The target is an aryl carrier-like protein from Actinomycetes, possibly a single domain of it: MALTMQQIREDVADVLGEDPADIPDDENLADYGLDSVRLMSLVERWRREHGADITFVALAERPAIEAWSPLLGAEA

The starting binder is a nanobody, numbered sequentially along its chain: QVQLVESGGGLVQAGDSLRLSCAASGRTDSILAVAWFRQAPGKEREFVAAILWRRGKTYYADSVRGRFTISKDNAKNTVNLRMNSLKSEDTAIYYCAAAPKGIIPNTTEAEDYAYWGQGTQVTVSS

Predicted starting complex, target first:
Amino acid sequence: MALTMQQIREDVADVLGEDPADIPDDENLADYGLDSVRLMSLVERWRREHGADITFVALAERPAIEAWSPLLGAEA
Amino acid sequence: QVQLVESGGGLVQAGDSLRLSCAASGRTDSILAVAWFRQAPGKEREFVAAILWRRGKTYYADSVRGRFTISKDNAKNTVNLRMNSLKSEDTAIYYCAAAPKGIIPNTTEAEDYAYWGQGTQVTVSS
Repeated sequence: MALTMQQIREDVADVLGEDPADIPDDENLADYGLDSVRLMSLVERWRREHGADITFVALAERPAIEAWSPLLGAEA
Repeated sequence: QVQLVESGGGLVQAGDSLRLSCAASGRTDSILAVAWFRQAPGKEREFVAAILWRRGKTYYADSVRGRFTISKDNAKNTVNLRMNSLKSEDTAIYYCAAAPKGIIPNTTEAEDYAYWGQGTQVTVSS
């Protein structure tokens, strides 16, 4: 199942405890508080709710929303 | 190549306050996060608090939340741990540790921190 870019931003902001407007698409999310626990939470959520075919390792390779969008099937 | 030097440990009475400092040097632009861990005699090392180097977001173990404050002094490249309302259970060697950029660490897991100080002893007598 494909997520929209806005859904990705909202889910990322939710797990980080941030406002979606404060999370840039092109920045490393580790600088915004993404850790392994929060990243695994996103992986599990996206698999469960959207059937995403993703892994922790694939997302951790470049932890930025713009890098994740093609893996999640979202249009740029 | 990040070097960390802790200071500020000592012997205090229960209820007292103490401030630990961790001075960072070397390639400090490669630091993602700095954390304090502690190890009491006969126990495993446990997470105390962490701060993100660039953005200053903080994290605390439940056992110290509300009593300890982690902060960063950008002018000195130091990370401080202010410990209020100290208890005998806080007696431990306190270690400063840094996680490098380029990984997604578990913030509370010691094995994900690549750089460590030598530790500073905090002893709280009752």

The site spans helices and loops of the target, centred on the stretch from A30 to L39, which includes the acidic D31 and D35. Target L16 and E18 lie near the binder's CDR2 loop, and target A60 and P63 near CDR3. Every structure and binding outcome here is a computer prediction, not a measurement. Each step makes one substitution in the parent sequence, meaning the best design so far.

## Step 1: R55K

Problem: What does R55K, one positive side chain for another in CDR2, do?

Solution: Predicted binding is essentially unchanged, so the parent stays. Lysine rests on target D31 and Y32 as arginine does, and adds a hydrogen bond to Y32. Elsewhere, binder T107 loses its bond to target D35.

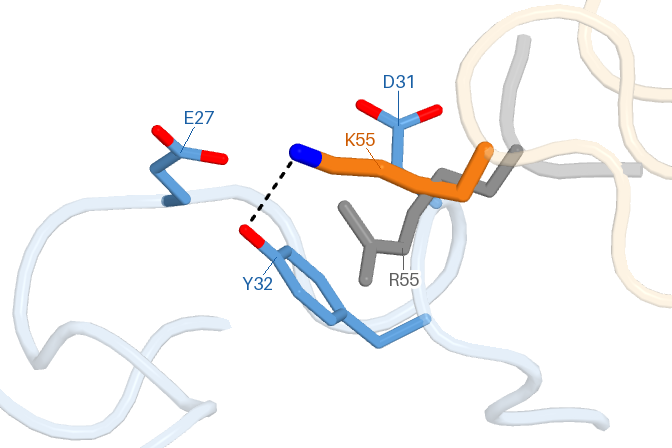
R55K beside target E27, D31 and Y32, with the old side chain gray, the new one orange and target residues blue. The close-ups each come from a single predicted structure, whose polar contacts are dashed; some don't hold up in repeat predictions, and the text doesn't count them.

## Step 2: T107F

Problem: How does an aromatic ring fare in CDR3, with T107F?

Solution: The predicted effect is neutral, and threonine is retained. Phenylalanine trades a hydrogen bond to target D35 for packing against G33 and D35, apparently an even exchange.

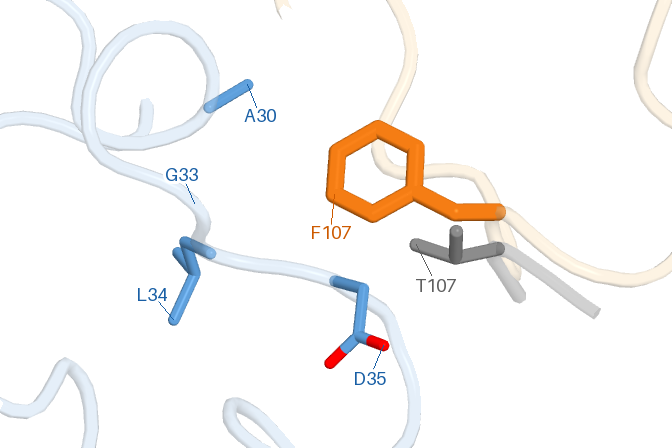
T107F with target G33, L34 and D35.

## Step 3: L52W

Problem: What follows from enlarging a CDR2 side chain with L52W?

Solution: The modelled interface improves greatly, and this becomes the parent sequence. Leucine only grazes target residues A30 to G33. Tryptophan lies against D31, G33 and D35 and hydrogen-bonds to the A30 backbone. Its broad ring probably fills spare room while offering an NH donor that leucine lacks.

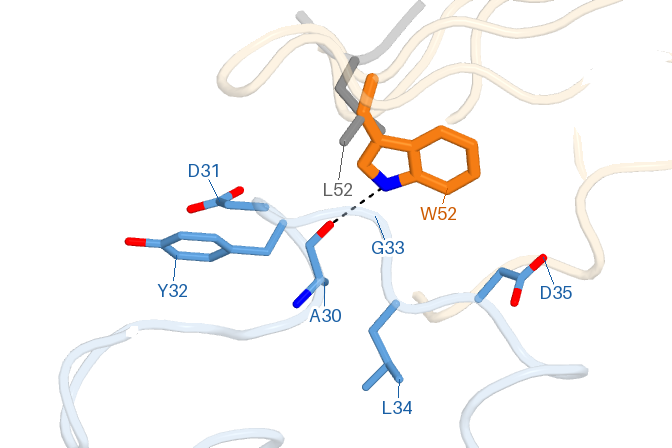
L52W with target residues A30 to D35.

## Step 4: I104T

Problem: How does the smaller, polar threonine of I104T compare in CDR3?

Solution: Predicted binding is far weaker, and the substitution is dropped. Isoleucine sits against target D35, S36, A60 and P63, whereas the variant has no reliable bound pose. Lost hydrophobic bulk is a likely cause.

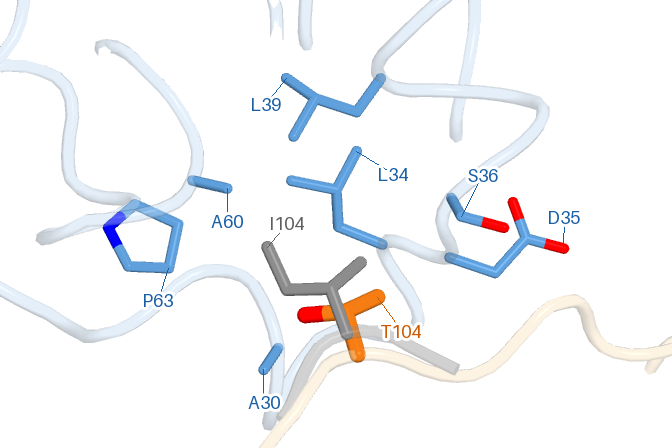
I104T with target D35, S36, A60 and P63.

## Step 5: L32I

Problem: Does moving a branch in CDR1, with L32I, matter?

Solution: The predicted effect is negative, so leucine stays. Both isomers touch target A30, leaving the difference unexplained by contacts.

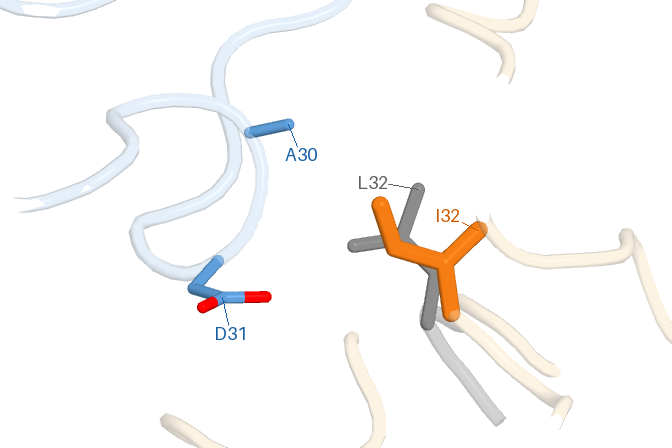
L32I with target A30 and D31.

## Step 6: K57E

Problem: What happens when K57E reverses a charge in CDR2?

Solution: The modelled interface deteriorates sharply, and lysine is kept. Lysine hydrogen-bonds to the backbone of target L16. Glutamate loses that bond and, although it touches Y32 and G33, brings a negative charge near target E18. Repulsion probably adds to the cost.

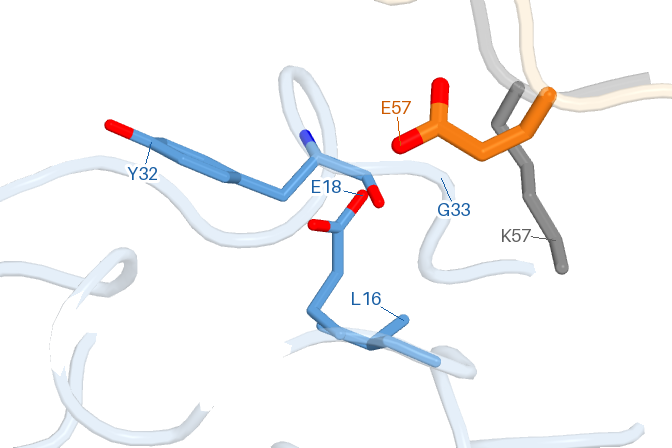
K57E with target L16, E18, Y32 and G33.

## Step 7: R55K

Problem: What does R55K do now that binder W52 is present?

Solution: The variant is expected to be a stronger binder and becomes the parent. Both side chains pack against target D31 and Y32, and this time only arginine hydrogen-bonds to Y32, so the contacts do not account for the gain. Set beside step 1, this shows that a substitution's predicted value can depend on the surrounding sequence.

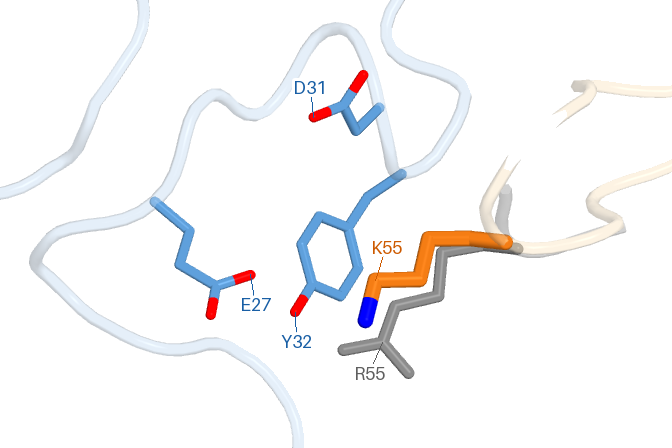
R55K with target E27, D31 and Y32.

## Step 8: T107F

Problem: How does T107F fare alongside binder W52 and K55?

Solution: Predicted binding is weaker, so the parent is unchanged. Phenylalanine still touches target D35 but cannot hydrogen-bond to it, and binder W52 loses contact with D35. Unlike in step 2, the ring gains no packing on target G33, which may leave the lost bond uncompensated.

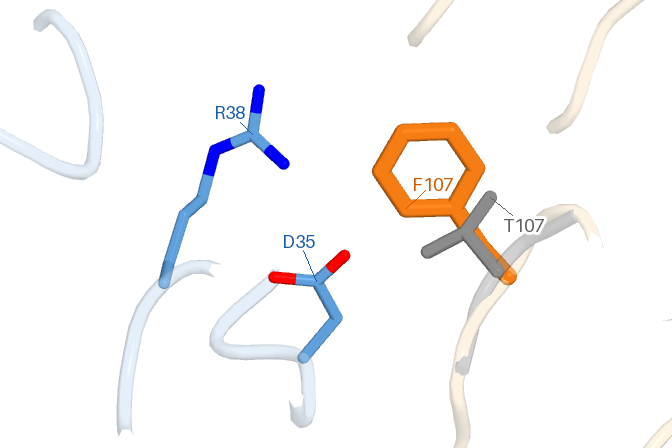
T107F with target D35 and R38.

## Step 9: I104Y

Problem: What does a large aromatic do in CDR3, with I104Y?

Solution: The modelled interface deteriorates, and isoleucine remains. Tyrosine reaches target L39 and hydrogen-bonds to the A60 backbone, but gives up isoleucine's contacts with L34 and D35. A compact aliphatic shape seems to suit this spot better.

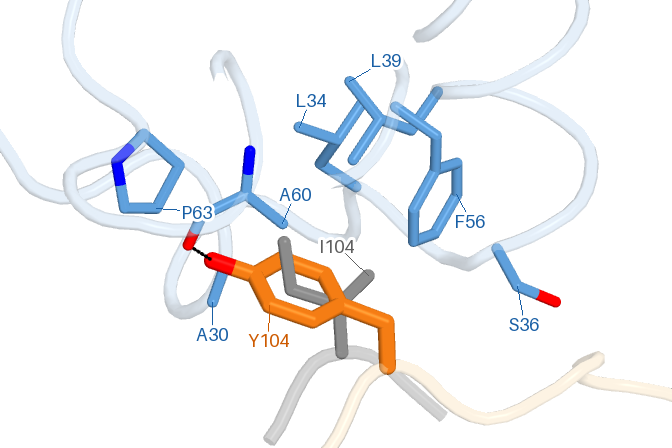
I104Y with target L34, S36, L39, A60 and P63.

## Step 10: N106R

Problem: What comes of N106R, a long, charged side chain in CDR3?

Solution: The predicted effect is negative, and asparagine is retained. The backbone hydrogen bond from this position to target S36 gives way to simple packing. Binder I104 and P105 gain backbone bonds to S36, suggesting that the loop shifts.

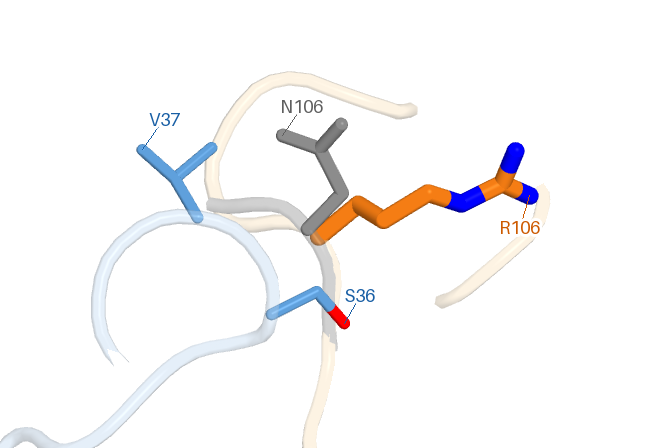
N106R with target S36 and V37.

## Step 11: N106Q

Problem: And what of N106Q, which lengthens the amide by one carbon?

Solution: This variant is expected to be a weaker binder and is set aside. Glutamine hardly meets target S36, and the backbone bond is again missing. Asparagine may favor a loop shape that neither longer residue keeps.

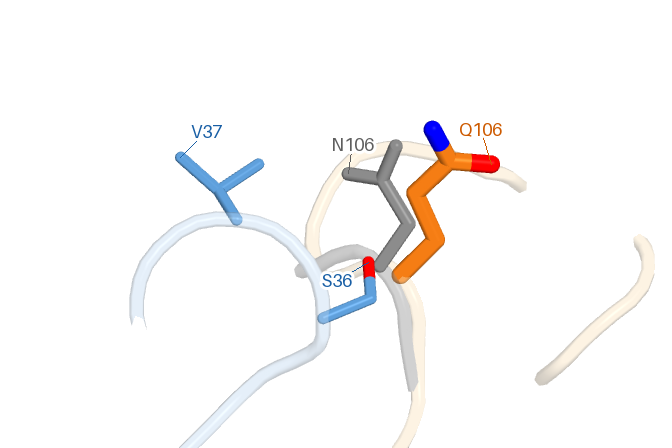
N106Q with target S36 and V37.

## Step 12: T107Y

Problem: How does a ring bearing a hydroxyl compare, with T107Y?

Solution: Predicted binding is weaker, so threonine stays. Tyrosine leans on target D35 without reproducing threonine's hydrogen bond, its hydroxyl presumably too far out. Binder W52 also loses contact with target D35, and binder I104 with target S36.

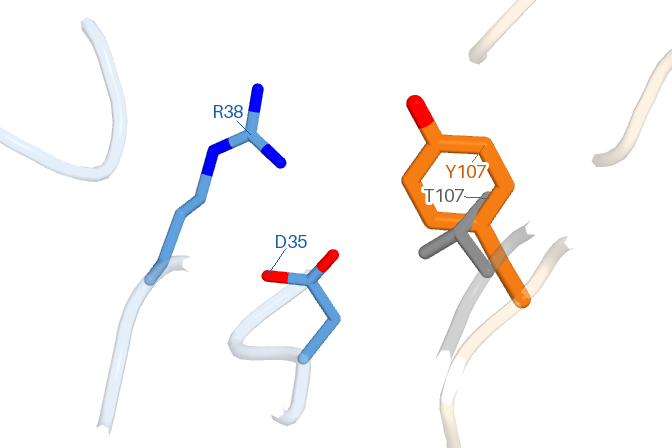
T107Y with target D35 and R38.

## Step 13: T107P

Problem: What does the rigid proline of T107P do to CDR3?

Solution: The predicted effect is strongly negative, and the parent stands. No dependable pose emerges. Proline has neither a hydroxyl nor a backbone NH to offer target D35, and may also distort the loop.

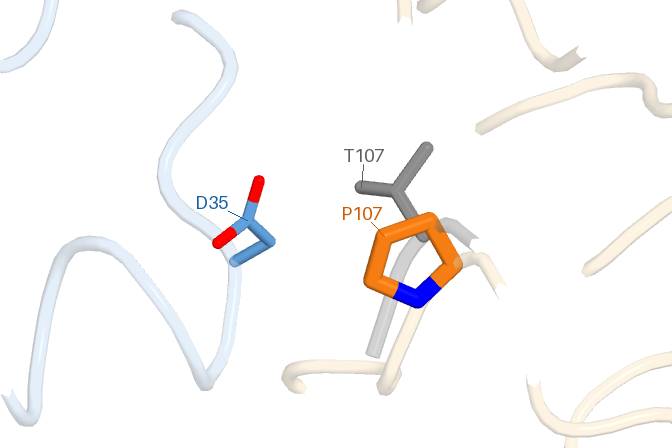
T107P with target D35.

## Step 14: I104S

Problem: How does a very small side chain fare, with I104S?

Solution: Predicted binding is much weaker, and serine is discarded. As with threonine, the complex cannot be placed with confidence. A small polar residue probably cannot replace isoleucine's packing across target L34, D35, S36, A60 and P63.

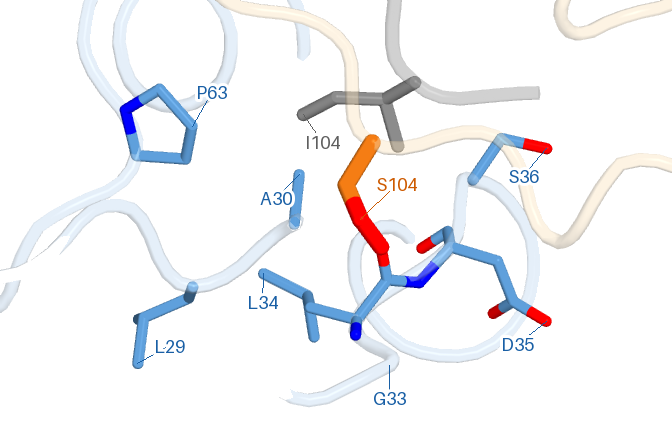
I104S with target L34, D35, S36 and P63.

## Step 15: Y59R

Problem: What happens when Y59R adds a positive charge to CDR2?

Solution: The modelled interface improves, giving a new parent sequence. Arginine keeps tyrosine's hydrogen bond to the target G33 backbone and its packing on G33 and R38, and adds a salt bridge to D35. That attraction seems to outweigh the like charge of target R38 nearby. Among other shifts, binder K57 gains a bond to the target G17 backbone.

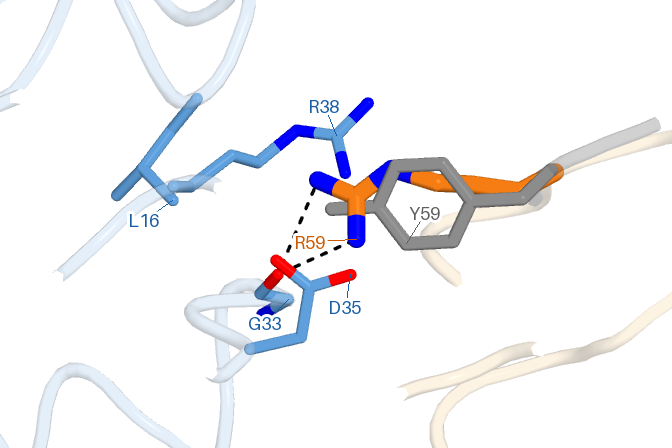
Y59R with target G33, D35 and R38.

## Step 16: L32I

Problem: What does L32I do with binder K55 and R59 in place?

Solution: The variant is expected to be a much weaker binder, so leucine remains. Isoleucine touches target D31 as well as A30, so lost contacts are not the explanation. Its branch next to the backbone might suit CDR1 poorly, here and in step 5.

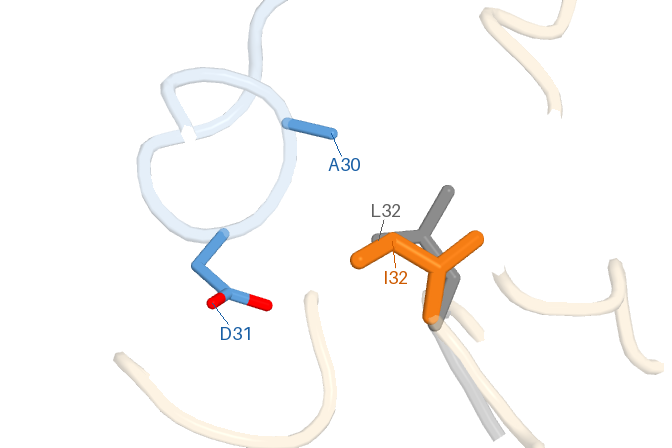
L32I with target A30 and D31.

## Step 17: I103T

Problem: What is the effect of a polar residue in CDR3, with I103T?

Solution: The modelled interface deteriorates severely, and isoleucine is kept. The variant has no convincing pose, even though I103 makes no consistent contact with the target. It may support the loop's shape, but the contacts cannot tell us.

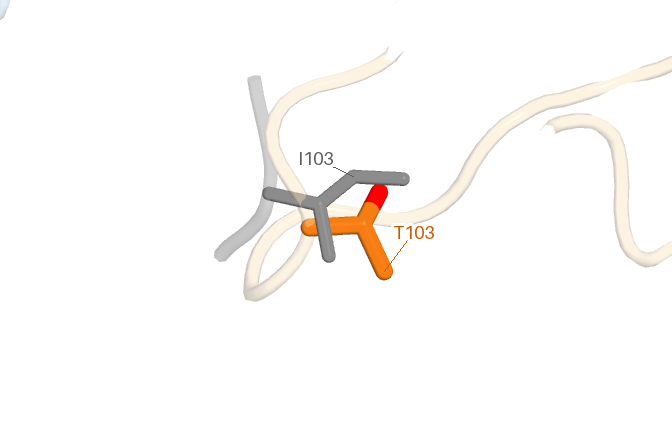
I103T laid onto the earlier design's pose, with no target residue close enough to draw.

## The design and its target

The best design comes from step 15 and carries L52W, R55K and Y59R: QVQLVESGGGLVQAGDSLRLSCAASGRTDSILAVAWFRQAPGKEREFVAAIWWRKGKTRYADSVRGRFTISKDNAKNTVNLRMNSLKSEDTAIYYCAAAPKGIIPNTTEAEDYAYWGQGTQVTVSS

Its interface is modelled with confidence, and its predicted binding is far stronger than the starting nanobody's.

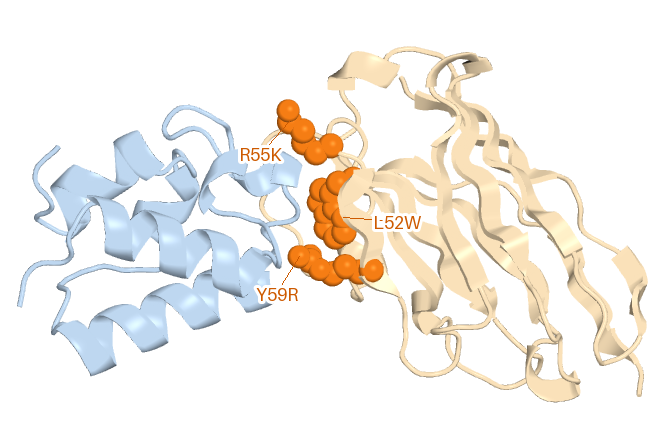
The final complex, with the target pale blue, the binder pale orange and the changed side chains as orange spheres.

In CDR2, the predictions favor tryptophan at binder position 52, covering target D31 and G33 and bonding to the A30 backbone. Around it they favor positive side chains facing the target's acids: R54, never varied, at E27 and D31; K55 at D31; K57 at E18; and R59 at D35.

In CDR3, they favor isoleucine at 104 against target L34 to S36 and P63, with binder P105 bonding backbone to backbone with S36, and threonine's small hydroxyl at 107 for target D35. Binder L32, I103 and N106 are best retained, although the last two show no steady target contact in the final model.

The predictions argue against a negative charge at binder position 57, small polar residues or tyrosine at 104, longer side chains at 106, and proline or, in the improved design, aromatic rings at 107.